# Editing a nanobody against a LuxR-type helix-turn-helix protein

The starting design is a 117-residue nanobody modelled against an HTH luxR-type domain-containing protein from Gammaproteobacteria. Structures and binding outcomes here are all computed, not measured.

Target: MQINKKYQALWERLILLCQQFERLSIGHQSIENFDQVLTSRELDCLSLVARGLTSKAIAKQLNRSARTVETHLNNVRKKLHCYSKTQLAEIYWKWQSGKNS

Starting nanobody: DVQLVESGGGVVQPGGSLRLSCVASGYTVSSASTGWYRQAPGKEREKVAHINIVGLTLYADSAKGRFTISRDESKNTVYLQMNSLRPEDTAAYYCRAEPHTTDPPYWGQGTLVTVSS

Predicted complex (target, then binder):
Amino acid sequence: MQINKKYQALWERLILLCQQFERLSIGHQSIENFDQVLTSRELDCLSLVARGLTSKAIAKQLNRSARTVETHLNNVRKKLHCYSKTQLAEIYWKWQSGKNS
Amino acid sequence: DVQLVESGGGVVQPGGSLRLSCVASGYTVSSASTGWYRQAPGKEREKVAHINIVGLTLYADSAKGRFTISRDESKNTVYLQMNSLRPEDTAAYYCRAEPHTTDPPYWGQGTLVTVSS
């Protein structure tokens, strides 16, 4: 029971830092930084997640296993320091918005 | 059998325009990301433009505002429209496809672009 409280506090802190870092970092990043951080396959998967596709739908579209798609999305989460699909979609559209400005 | 065949290269004067084509066979162009690369004599190959599977486009700083990547699924072709060409755009231009299979990336044979007066 107390072990769960220690892990919960660490996870809550990590989520908060990721969200805070996302707000500060995405507004300053150029198109080139996104290009240099993500592979082409990772960017494809991210762009589909941002459009509302599930991992199963992405896997069907790309003719790949759902496990392979989840691996790509895990790599994207690590590279962008985020832990939810909602955060990934928000980062993508914010980056797209900055690309137009 | 995957093949990429570039065409549309040639000799143009500064300020001119060219449209390069990359005709794909063996896969559907919207199922893979495609990039245009160039290599000038004595220089390393560089990426100039990219289009991903949802139509997101990315450009190198040297190409922004002058080059446009697009695709036509009905012709299974990816284009690079090059406007306001400069002598420093002189290079061999290559298309590269990265499908989601385990295959390595596919390259075309290249097409030469020469910008000179």

Numbering is sequential along each chain, without antibody conventions. The binder sits on a mostly helical surface. Its CDR2 loop lies across target Leu43, Leu48 and Trp95, while CDR3 meets Arg41 and Arg64. Binder Ser33 (CDR1), Asn52, Ile53 and His100 all hydrogen-bond to target Asp44. Each variant is compared with the baseline, the best design so far.

## The flanks of CDR2 and CDR3

Problem: Binder Leu56 in CDR2 rests on target Leu43 and Trp95. What does p.Leu56Ala do?

Solution: Predicted affinity decreases sharply, and no reliable pose emerges. Alanine is probably too short to cover these hydrophobic residues.

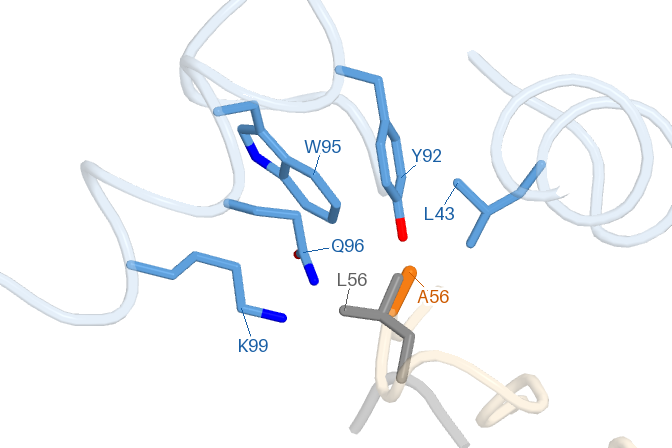
p.Leu56Ala (old side chain gray, new orange) near target Leu43 and Trp95 (blue). Each close-up shows one of several predicted models, with close polar atoms joined by dashes; the description keeps to bonds found in a majority of the models.

Problem: Binder Asp103 in CDR3 only grazes target Arg41. How does p.Asp103Ser fare?

Solution: It is predicted to be strongly deleterious, leaving the binder's placement uncertain. So faint an original contact does not explain this.

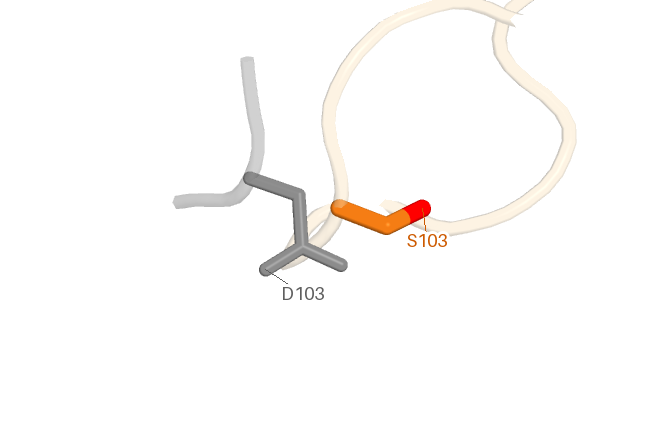
p.Asp103Ser, with no target residue close enough to draw.

Problem: What happens with p.Leu56Tyr, where the binder's leucine meets target Leu43 and Trp95?

Solution: The variant is far less likely to bind, by the model, and has no dependable pose. A rigid ring with a polar tip may fit this patch poorly.

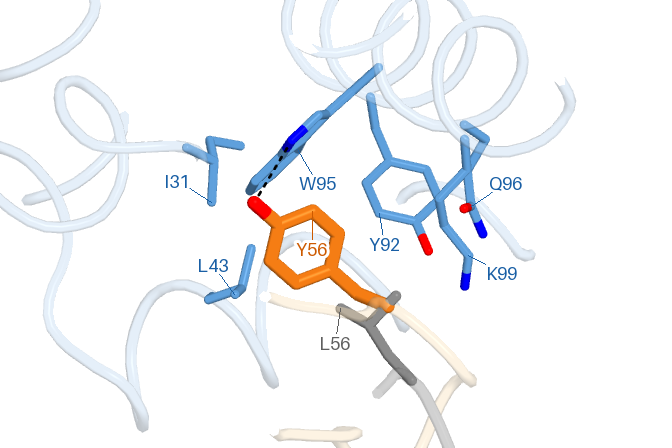
p.Leu56Tyr near target Leu43, Tyr92 and Trp95.

Problem: What does p.Asp103Gln make of the binder's glancing contact with target Arg41?

Solution: The edit is predicted to be neutral, and the baseline stays. Glutamine also just brushes Arg41. Negative charge therefore seems dispensable, though the contacts leave the difference from serine unexplained.

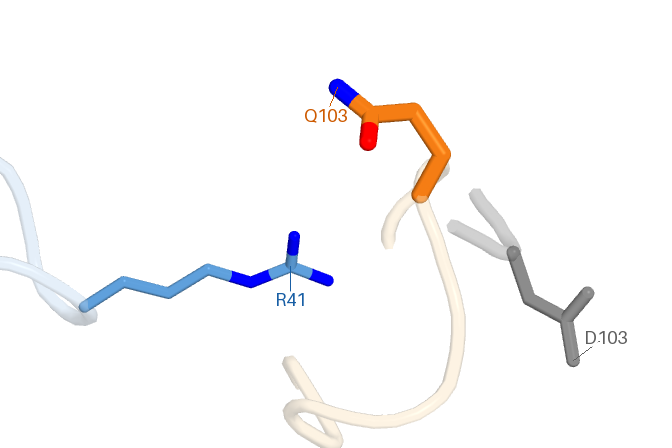
p.Asp103Gln beside target Arg41.

## CDR3 against Arg41 and Asp44

Problem: Binder His100 lies against target Arg41, Asp44, Leu62 and Arg64, and hydrogen-bonds to Asp44. What follows from p.His100Gln?

Solution: Predicted affinity decreases. Gln100 makes only a backbone hydrogen bond to Arg41, and the bonds from binder Asn52 to Asp44 and binder Pro99 to Arg41 disappear. The ring's packing probably steadies neighbouring contacts too.

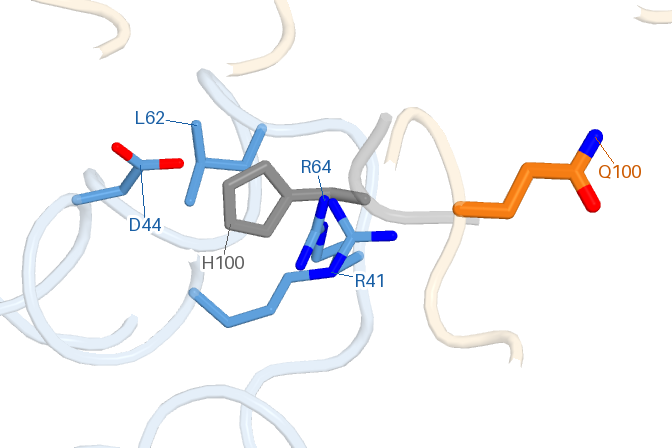
p.His100Gln among target Arg41, Asp44, Leu62 and Arg64.

Problem: How does p.His100Glu affect this site, where the binder's ring sits between target Asp44 and two arginines?

Solution: The model finds it strongly deleterious and cannot settle on a pose. Although arginines could attract glutamate, the edit removes the ring and probably brings a repelling charge beside Asp44.

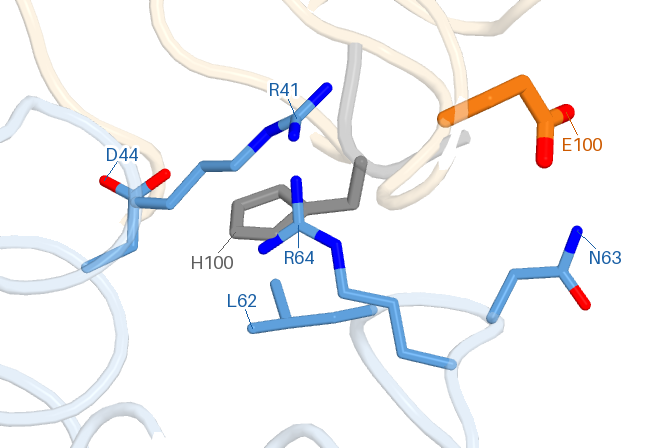
p.His100Glu near target Arg41, Asp44 and Arg64.

## CDR2 beside Trp95 and Lys99

Problem: Binder Leu58 nestles against target Asp35, Trp95 and Lys99. What comes of p.Leu58Phe?

Solution: Binding becomes far less likely, by the model, with no trustworthy pose. Phenylalanine remains hydrophobic, so its size or flat shape may be the obstacle.

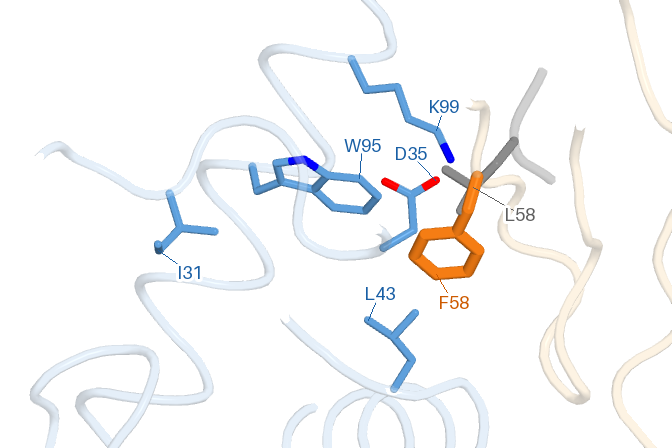
p.Leu58Phe near target Asp35, Trp95 and Lys99.

Problem: Binder Thr57 hydrogen-bonds to target Lys99 through the backbone. What does p.Thr57His do?

Solution: Predicted affinity falls steeply, and the docking is unresolved. A backbone contact does not explain this directly, but threonine's branched side chain may support the loop's shape.

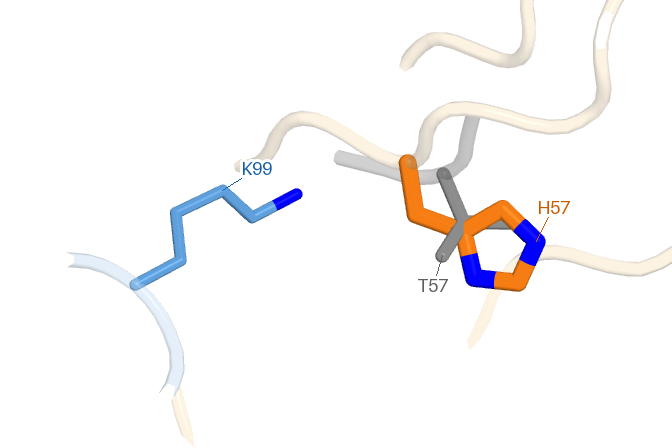
p.Thr57His beside target Lys99.

Problem: How does p.Leu58Asp fare where the binder's leucine touches target Asp35, Trp95 and Lys99?

Solution: It is predicted to be highly deleterious and yields no convincing pose. Losing hydrophobic contact with Trp95, and perhaps repelling Asp35, probably outweighs any attraction to Lys99.

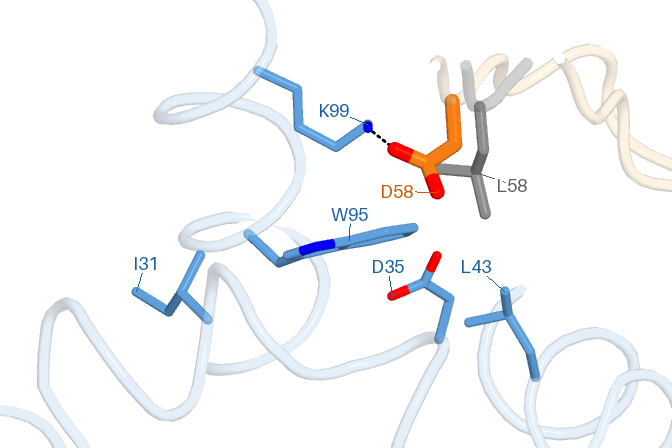
p.Leu58Asp near target Asp35, Trp95 and Lys99.

Problem: What does p.Leu56Met do to the binder's contact with target Leu43 and Trp95?

Solution: Predicted affinity is about unchanged, so the baseline keeps leucine. Methionine retains both contacts and reaches target Gln96 and Lys99, while binder Asn52 loses its bond to Asp44. A flexible hydrophobic chain seems to fit where alanine and tyrosine do not.

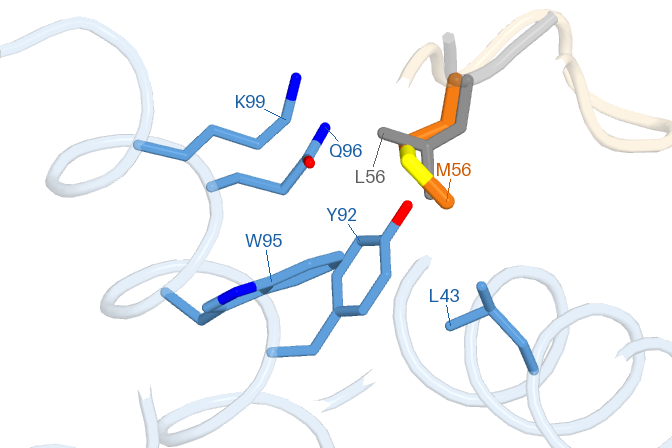
p.Leu56Met among target Leu43, Trp95, Gln96 and Lys99.

Problem: What is the effect of p.Leu58Asn on the binder's packing against target Asp35, Trp95 and Lys99?

Solution: The variant is much less likely to bind, by the model, and its orientation is uncertain. Asparagine is uncharged and near leucine's size, so the three substitutions together suggest a need for both leucine's shape and its nonpolar surface.

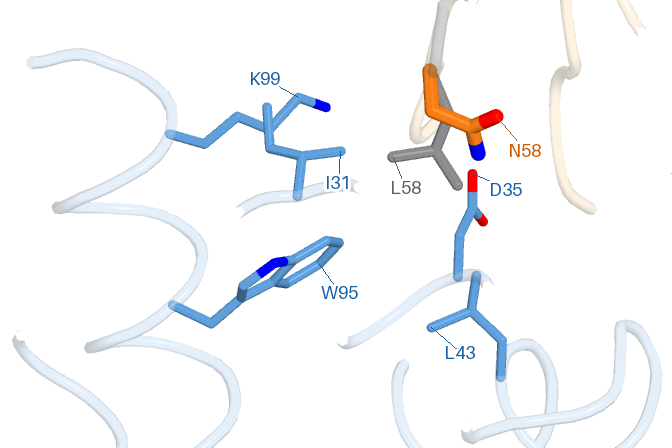
p.Leu58Asn laid onto the earlier design's pose, near target Asp35, Trp95 and Lys99.

## The end of CDR3

Problem: Binder Pro104 has no consistent contact with the target. What does p.Pro104Gly do?

Solution: It is predicted to be beneficial and enters the baseline. Gly104 only skims target Arg41, but a backbone hydrogen bond to that arginine shifts from binder Thr101 to Thr102. Exchanging rigid proline for flexible glycine may let the loop settle more favorably.

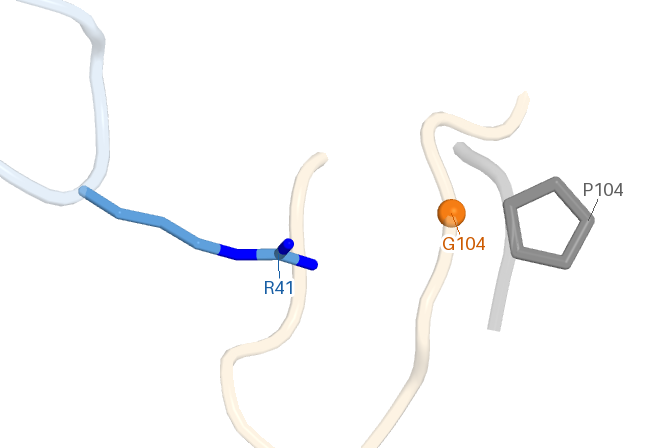
p.Pro104Gly near target Arg41.

## CDR2 along the target helices

Problem: Binder Val54 sits against target Ser47, Leu48 and Arg51. How does p.Val54Phe fare?

Solution: Predicted affinity decreases greatly, and no credible pose remains. The ring probably needs more room than this helix face offers.

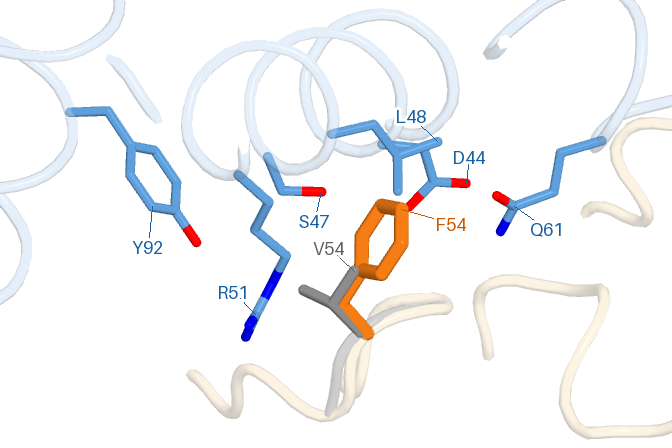
p.Val54Phe laid onto the earlier design's pose, near target Ser47, Leu48 and Arg51.

Problem: Binder Ile53 leans on target Asp44 and Leu48, with a backbone hydrogen bond to Asp44. What follows from p.Ile53Gly?

Solution: The edit is predicted to be strongly deleterious, with the placement left in doubt. Glycine removes the side-chain packing and may loosen the backbone that holds Asp44.

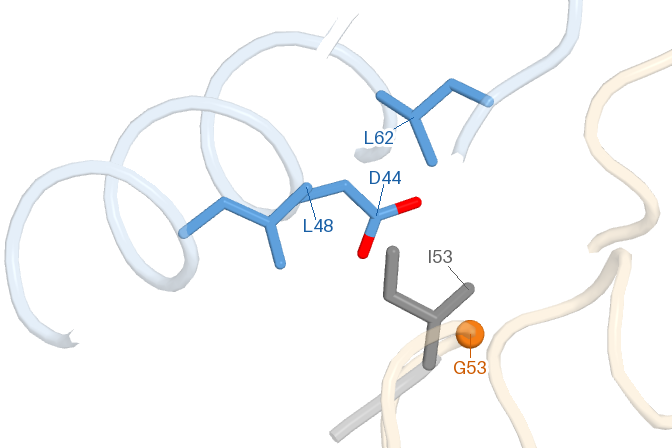
p.Ile53Gly near target Asp44, Leu48 and Leu62.

Problem: In the Gly104 baseline, binder Leu56 contacts target Leu43, Trp95 and Gln96. What does p.Leu56Tyr do here?

Solution: The variant is less likely to bind, by the model. Tyr56 lies against target Ser47 instead, and binder Leu58 leaves Asp35 and Trp95 for Ile31. Binder Lys47 also contacts Ile31 and forms a salt bridge with Asp35. The ring apparently displaces the binder, and the new contacts do not compensate.

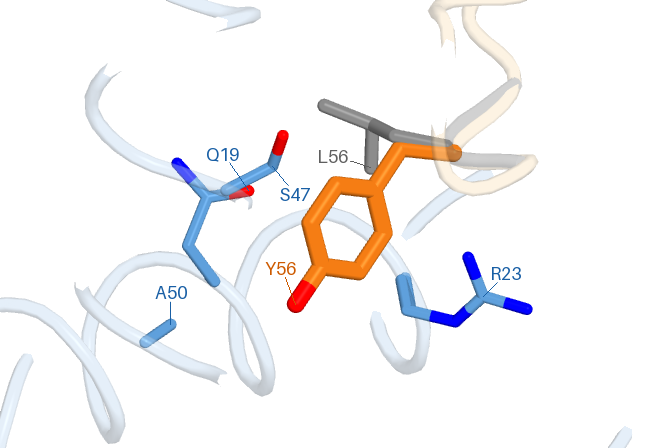
p.Leu56Tyr, with the old binder laid onto the new pose, near target Gln19, Arg23, Ser47 and Ala50.

## CDR3 beside Leu62 and Arg64

Problem: Binder His100 now touches target Arg41, Asp44 and Leu62, hydrogen-bonding to Asp44 and, through the backbone, to Arg64. What does p.His100Trp do?

Solution: Predicted affinity increases, and the edit joins the baseline. Trp100 keeps those contacts and adds packing against target Cys45, Arg64 and His72. Binder Glu98 and Thr102 gain backbone hydrogen bonds to Arg41 and Arg64, respectively. The larger ring probably fills the site better while still offering Asp44 an NH donor, a combination that glutamine and glutamate lack.

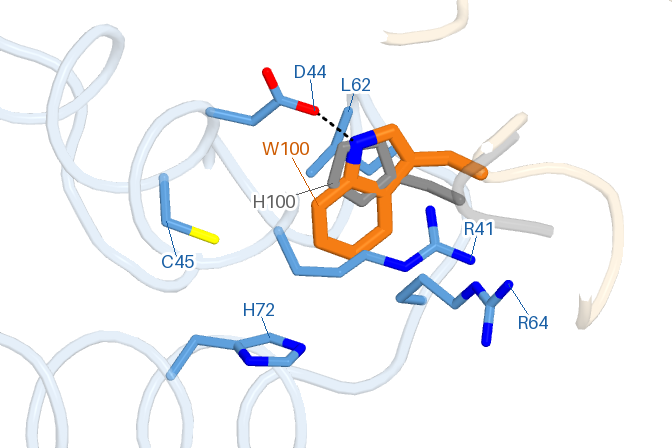
p.His100Trp among target Arg41, Asp44, Cys45, Leu62, Arg64 and His72.

## The whole interface

The best design carries p.Pro104Gly and p.His100Trp. It is far more likely to bind than the starting design, by the model, although confidence in its interface is only moderate.

Final nanobody: DVQLVESGGGVVQPGGSLRLSCVASGYTVSSASTGWYRQAPGKEREKVAHINIVGLTLYADSAKGRFTISRDESKNTVYLQMNSLRPEDTAAYYCRAEPWTTDGPYWGQGTLVTVSS

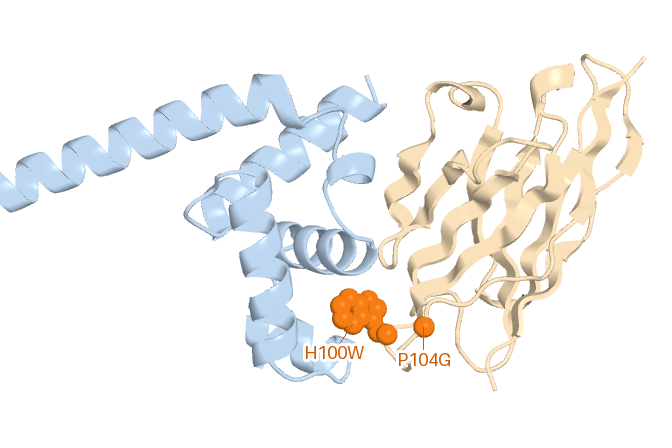
The final complex, with the target pale blue, the binder pale orange and the changed side chains as orange spheres.

The predictions favor a binder that surrounds target Asp44 with hydrogen bonds, here from Ser33, Asn52, Ile53 and Trp100. At binder position 100 they favor a large aromatic ring with a hydrogen-bond donor, rather than an amide or acid. CDR3 also engages target Arg41 and Arg64 through backbone bonds, and does better with glycine than proline at 104. Position 103 tolerates aspartate or glutamine, but not serine.

In CDR2, the predictions favor aliphatic side chains of matching size: Ile53 and Val54 against target Leu48, leucine or methionine at 56 against Leu43 and Trp95, and Leu58 against Trp95. Threonine is preferred to histidine at 57. The changes to avoid are aromatic rings at 54, 56 or 58, very small residues at 53 or 56, and polar or acidic replacements at 58.